Q: A phenylalanine sits among the strands that this nanobody faces on its target, a heavy metal-associated domain-containing protein from Pigmentibacter.

The target: MFEKLKELFKKDSIENVSVFTLNIEGMNCNSCVNKISKELNSVRVISKYSVFLDKKLVVIEIKDENKIDEVINVINNLGYKVKLLN

The starting nanobody: QVQLVESGGGLVQAGGSLRLSCAASGFTSDYYVVHWYRQAPGKEREWVAAIYAINGSTHYADSVKGRFTISRDNAKNTVYLQMNSLKPEDTAVYYCNVLDYGGRVIGDDYWGQGTQVTVSS

Predicted complex (target, then binder):
């Protein structure tokens, strides 16, 4: 009984975070990474991210999964084409 | 130091099942995603499935949805790919890939050496 309850409480300790992998067409150099990271650092709902330049990917953890379109739009507005890799 | 060890490949008849394993060690956090990719002879490597360590969420390519299941055993730091209803089209080298997003703006990625899956008709 308590062991099952502990598992449920562990699950709940990571509530309201969602993680996405985005493919970013046009991200092909370090200056692109710097532009993208500067904008992502200003997005309040992002709790963590990393860029994988050789793969043209970004992995992004956000506090509200309904805000993923906002993140995509931020990157699109820099002139990059973004797709969810699901 | 992160290390990935893949296993579970082999030869199977169409309609059969296999379970691939990717044993991961050396991670200091749950801020990583495990991908499975596959590459058939003469074709580009294609993404198959993903599982996020932090929350256990899973995603699948359309070509495998409903037949393949990715899962993680937290106690063993092992990711599994259960492949059911296998078809000759599933024949490929399957690769385990980890994207570590927990440390730096420029993330680290890791690859296993691959495991061969052959589905005969």
């Amino acid at each position: 009984m308590f062991e099952k309850l502990k598992e449920l409480f562990k699950k709940d300790s990571i509530e309201n975070v969602s993680v996405f992998t985005l493919n970013i067409e046009g991200m092909n150099c370090n200056s692109c990474v710097n532009k993208i990271s500067k904008e992502l650092n200003s997005v309040r709902v992002i709790s963590k991210y990393s860029v994988f330049l050789d793969k043209k990917l970004v992995v992004i953890e956000i506090k509200d999964e309904n805000k993923i379109d906002e993140v995509i739009n931020v990157i699109n507005n820099l002139g990059y084409k973004v797709k969810l890799l699901n | 130091q992160v290390q990935l060890v893949e296993s579970g490949g082999g030869l199977v008849q169409a309609g059969g099942s296999l379970r691939l394993s990717c044993a991961a060690s050396g991670f200091t956090s749950d801020y990583y995603v495990v991908h499975w990719y596959r590459q058939a002879p003469g074709k580009e490597r294609e993404w198959v499935a993903a599982i996020y360590a932090i929350n256990g969420s899973t995603h699948y390519a359309d070509s495998v949805k409903g037949r393949f299941t990715i899962s993680r055993d937290n106690a063993k730091n092992t990711v599994y790919l259960q492949m059911n209803s296998l078809k000759p089209e599933d024949t490929a080298v399957y690769y385990c890939n980890v994207l570590d997003y927990g440390g730096r703006v420029i993330g680290d990625d890791y690859w296993g050496q691959g495991t061969q899956v052959t589905v005969s008709s």

How do they meet?

A: The binder's CDR3 pairs backbone to backbone with target Val51, while its Leu99 and Asp109 rest against that phenylalanine, Phe52. All structures and binding changes here are computed, not measured. Numbering is sequential, without an antibody scheme, and each variant is compared with the parent, the best design so far.

Q: Would the binder bind better or worse after alanine 53 to leucine and isoleucine 106 to tyrosine?

A: Better, by prediction, and both carry forward. Binder position 53 makes no steady contact either way. Ile106 only grazes the target, whereas Tyr106 hydrogen-bonds to target Asn30 and lies against target Val33 and Leu53. Its longer reach may help, though neither substitution is tested alone.

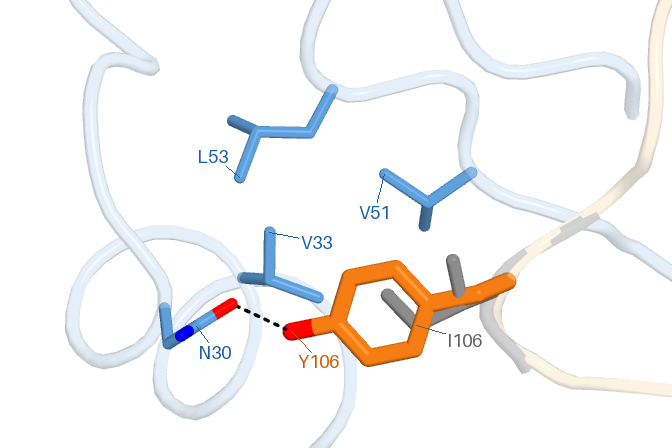
Isoleucine 106 to tyrosine near target Asn30, Val33, Val51 and Leu53, with the old side chain gray, the new orange and target residues blue. Throughout, dashed lines are the polar contacts of just the one model drawn; some don't hold up in repeat predictions, and the text doesn't count them.

Q: Is tyrosine 52 to aspartate, with glycine 102 to phenylalanine and aspartate 109 to isoleucine, likely to gain or lose affinity?

A: Likely to lose a great deal, with no reliable pose. The parent's Tyr52 covers target Val19 and Phe20 and hydrogen-bonds to Thr21, and its Asp109 forms a salt bridge with target Lys55. Removing either, or adding bulk at 102, could be responsible.

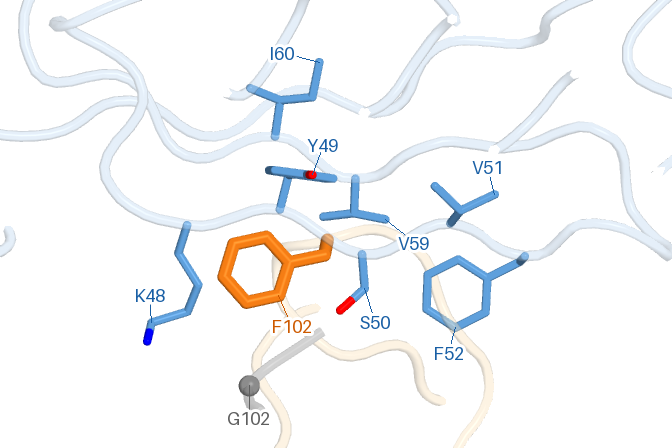
Glycine 102 to phenylalanine, overlaid on the parent's pose, near target Lys48, Ser50 and Phe52.

Q: Which way does affinity move with tyrosine 101 to asparagine?

A: Sharply downward in the prediction, leaving no dependable pose. Tyr101 spans target Val19, Lys48, Phe52 and Val59. A small polar side chain presumably cannot cover that largely greasy patch.

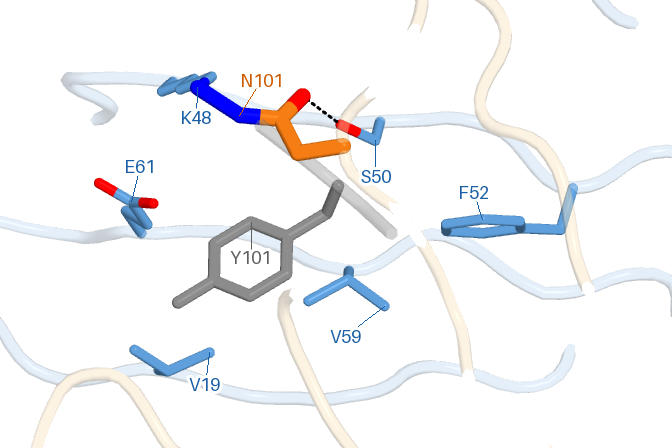
Tyrosine 101 to asparagine near target Val19, Lys48, Phe52 and Val59.

Q: Should tyrosine 31 to phenylalanine with glycine 102 to proline be considered a gain of binding?

A: No, a predicted loss. Phe31 leans on target Lys48 as tyrosine does, and Pro102 adds a backbone hydrogen bond there. But Tyr101's backbone bond to target Ser50 and Asp109's salt bridge disappear, perhaps because proline reshapes the loop.

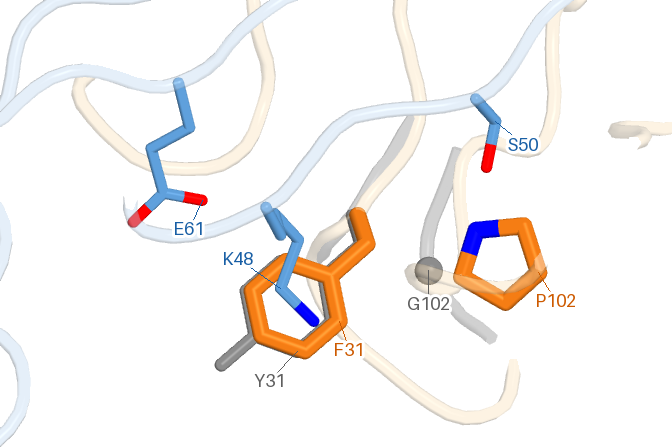
Tyrosine 31 to phenylalanine and glycine 102 to proline near target Lys48, Ser50 and Glu61.

Q: Is binding better or worse after valine 105 to proline?

A: Better in the model, making this the parent. Proline keeps the backbone pairing with target Val51. Binder Arg104 takes over the contact with target Tyr49, and Gly103 bonds to target Ser50, although some packing elsewhere goes. Proline may suit this loop's shape.

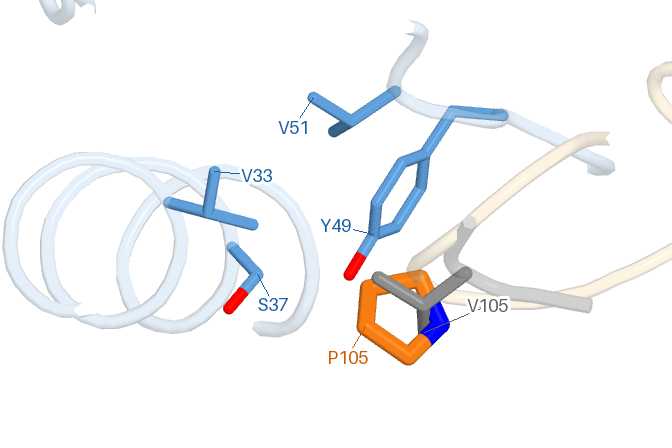
Valine 105 to proline near target Ser37, Tyr49 and Val51.

Q: Assess valine 33 to methionine with histidine 59 to asparagine.

A: It is likely to lose much affinity. Met33 still touches target Val59, and Asn59 keeps histidine's contact with target Asn86 while adding a hydrogen bond to Leu85's backbone. These contacts do not explain the drop.

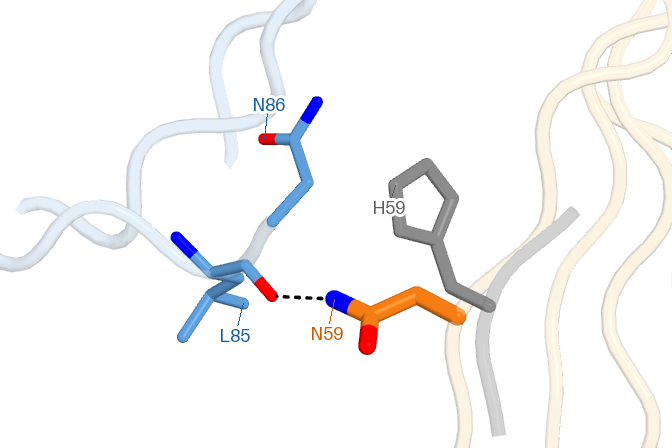
Histidine 59 to asparagine near target Leu85 and Asn86.

Q: Where does affinity go with histidine 59 to aspartate, tyrosine 101 to valine and glycine 103 to serine?

A: Far downward, as computed, and no convincing pose emerges. Valine probably cannot reach across Tyr101's patch, though a charge beside target Asn86 or a stiffer loop beside target Ser50 could also hurt.

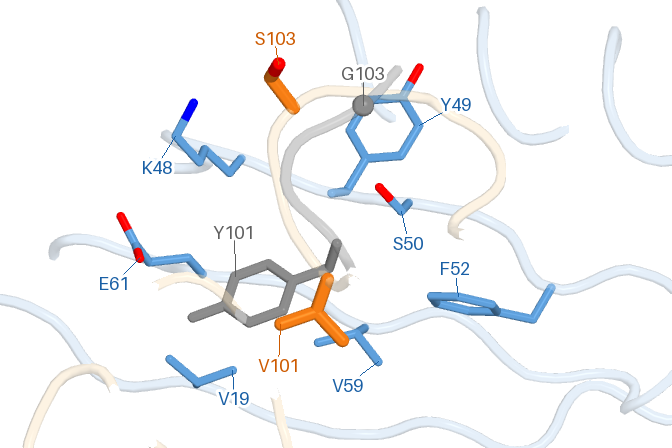
Tyrosine 101 to valine and glycine 103 to serine, overlaid on the parent's pose, near target Lys48, Ser50 and Phe52.

Q: Does leucine 99 to methionine with tyrosine 101 to phenylalanine count as a gain?

A: No, the predicted loss is large. Phe101 retains tyrosine's contacts, while Met99 stays on target Phe52 but trades Lys55 for Leu57. Such modest shifts leave the cause unclear.

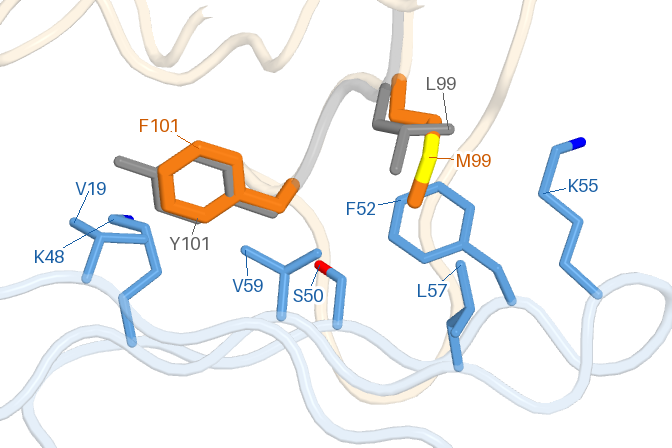
Tyrosine 101 to phenylalanine and leucine 99 to methionine near target Phe52, Lys55, Leu57 and Val59.

Q: Would it bind better or worse after tyrosine 31 to arginine, arginine 104 to glycine and aspartate 108 to glutamine?

A: Better, the prediction says, and all three are kept. Arg31 stays against target Lys48 and adds a salt bridge to Glu61, which binder Tyr101 now also touches. Gly104 gives up arginine's contact with target Tyr49 but bonds to Ser50 through its backbone. Position 108 only brushes target Phe52 either way. The charge pair plausibly helps, but its share is unknown.

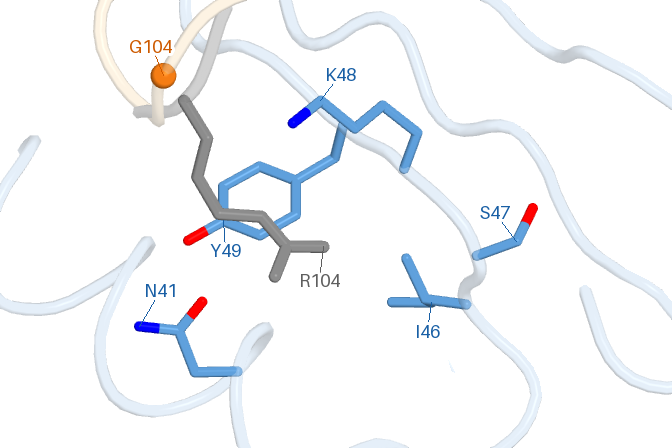
Arginine 104 to glycine near target Asn41, Lys48 and Tyr49.

Q: Is aspartate 30 to serine likely to gain or lose affinity?

A: Likely neither, so the parent stands. Aspartate has no lasting contact, and serine's new packing and backbone hydrogen bond with target Asp12 apparently add little.

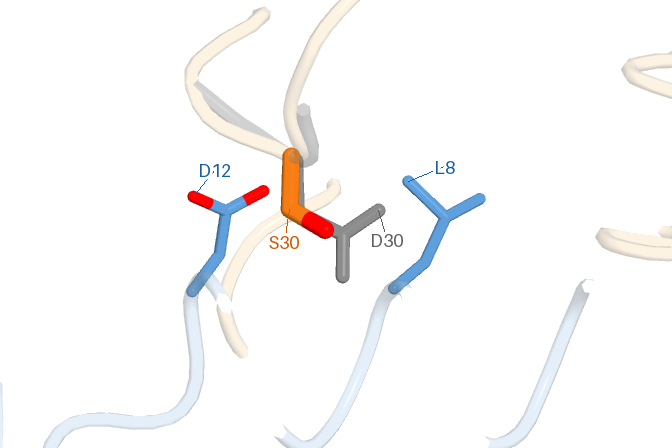
Aspartate 30 to serine near target Leu8 and Asp12, with the parent overlaid on the variant's pose.

Q: Which direction does affinity take with tyrosine 101 to leucine and proline 105 to valine?

A: Steeply downward, by prediction. Val105 preserves the pairing with target Val51. Leu101 still touches target Phe52 and Val59 but loses Val19, Lys48 and the hydrogen bond this parent's tyrosine makes to Glu61, making it the likelier cause.

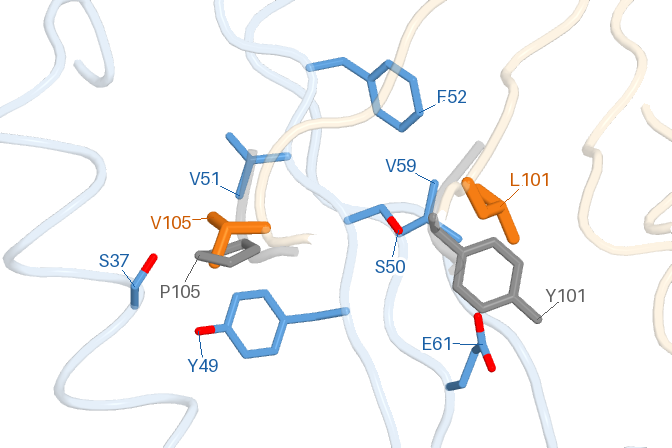
Tyrosine 101 to leucine and proline 105 to valine near target Tyr49, Val51, Phe52 and Glu61.

Q: Should arginine 31 to leucine, tyrosine 52 to alanine and tyrosine 101 to phenylalanine be called a gain?

A: No, computed binding falls heavily. Leu31 and Phe101 lack the groups that bond to target Glu61, and Ala52 loses the hydrogen bond to target Thr21 and the contact with Asn86. Any of these could matter.

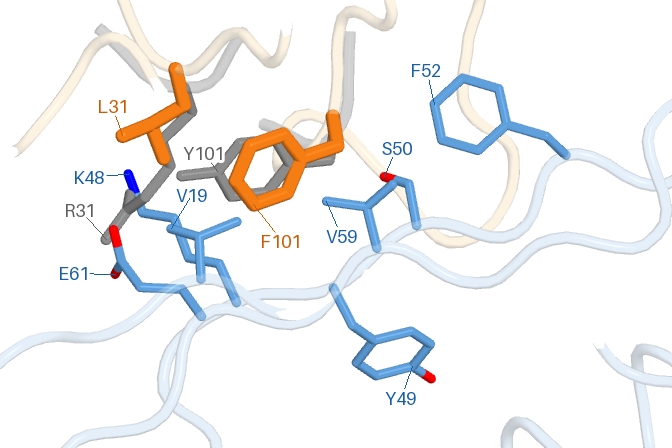
Tyrosine 101 to phenylalanine and arginine 31 to leucine near target Lys48, Phe52 and Glu61.

Q: Better or worse after valine 33 to isoleucine?

A: Neither; predicted binding is similar, and valine stays. Isoleucine settles against target Val59, which valine only skims in this parent, without evident benefit.

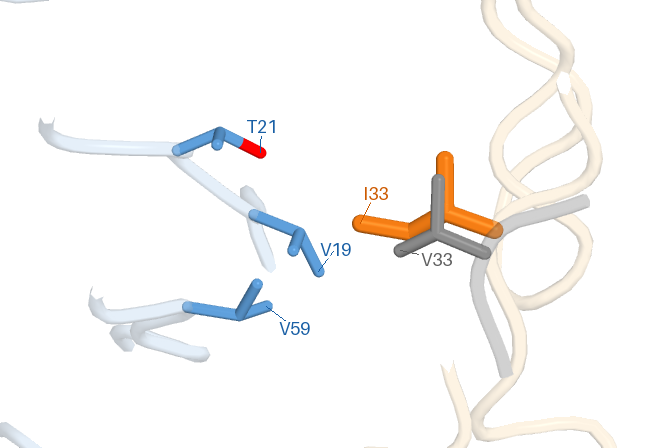
Valine 33 to isoleucine near target Val19, Thr21 and Val59.

Q: Assess proline 105 to valine alone.

A: It is likely to gain affinity, and becomes the parent. Valine keeps proline's contacts with target Tyr49 and Val51 and adds Ser37, while binder Tyr106 switches its hydrogen bond from target Asn34 to Asn30. This reverses an earlier preference, perhaps because neighboring 104 is now glycine. It also implicates Leu101 in the earlier paired loss.

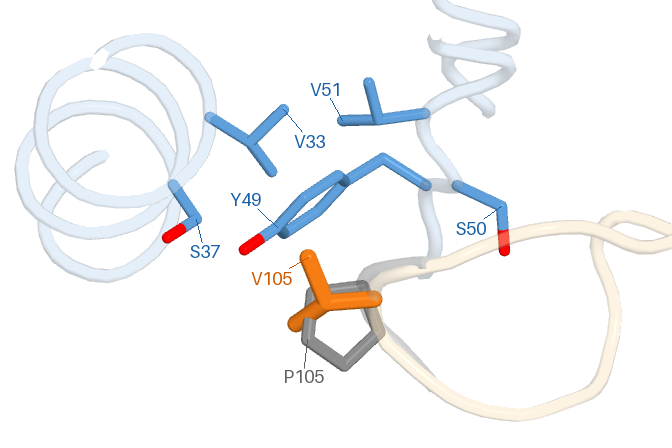
Proline 105 to valine near target Ser37, Tyr49 and Val51.

Q: How does affinity move with tyrosine 106 to phenylalanine?

A: It stays about level in the model, so tyrosine remains. Phenylalanine loses the hydrogen bond to target Asn30 but rests against it and target Val33, suggesting the hydroxyl is dispensable.

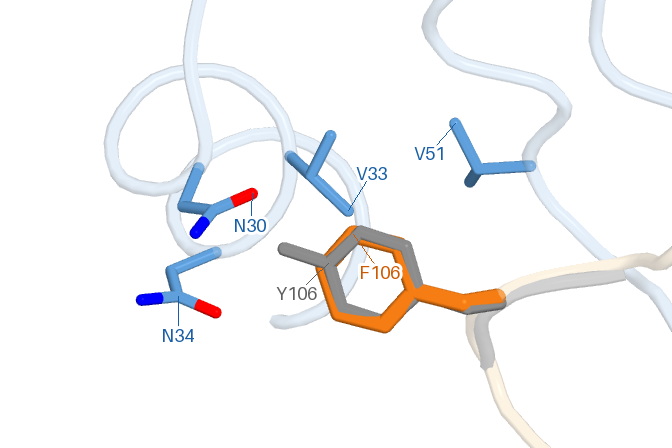
Tyrosine 106 to phenylalanine near target Asn30, Val33 and Asn34.

Q: Is tyrosine 101 to tryptophan with glycine 103 to arginine a gain-of-binding variant?

A: No, it is expected to lose binding. Trp101 covers much of the patch but loses target Lys48 and the hydrogen bonds to Ser50 and Glu61. Arg103 lacks glycine's backbone bond to target Lys48. Either substitution could contribute.

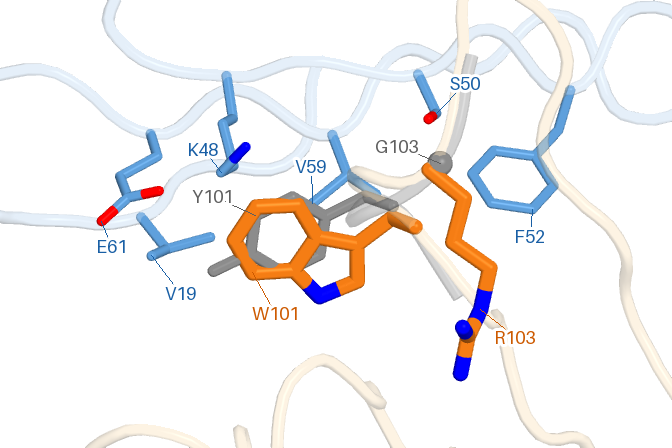
Tyrosine 101 to tryptophan and glycine 103 to arginine near target Lys48, Ser50 and Glu61.

Q: Which design comes out best?

A: The one with Arg31, Leu53, Gly104, Tyr106 and Gln108, and its original Val105 restored. It is predicted to bind far better than the start, with a confidently modelled interface.

Its sequence: QVQLVESGGGLVQAGGSLRLSCAASGFTSDRYVVHWYRQAPGKEREWVAAIYLINGSTHYADSVKGRFTISRDNAKNTVYLQMNSLKPEDTAVYYCNVLDYGGGVYGQDYWGQGTQVTVSS

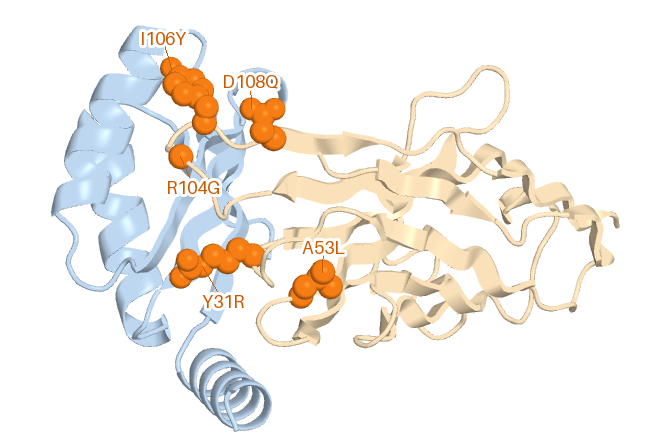
The final complex, with the target pale blue, the binder pale orange and side chains differing from the start as orange spheres.

Q: What does this target want from a binder?

A: The predictions favor tyrosine at 101, covering target Val19, Phe52 and Val59 and hydrogen-bonding to Glu61. Every variant replacing it fares worse, though only asparagine is tested alone. They favor a glycine-rich CDR3 whose backbone bonds to target Lys48, Ser50 and Val51, with valine at 105 in the final loop and an aromatic ring at 106 against the target helix.

Around that core, the best design pairs Arg31 with target Glu61, sets Leu99 and Asp109 against target Phe52 and Lys55, and holds target Thr21 and Asn86 with Tyr52 and His59. The evidence for these comes from combined substitutions, as does the caution against replacing Gly102 or Gly103. Above all, the predictions argue against shrinking Tyr101, or assuming that an added contact means tighter binding.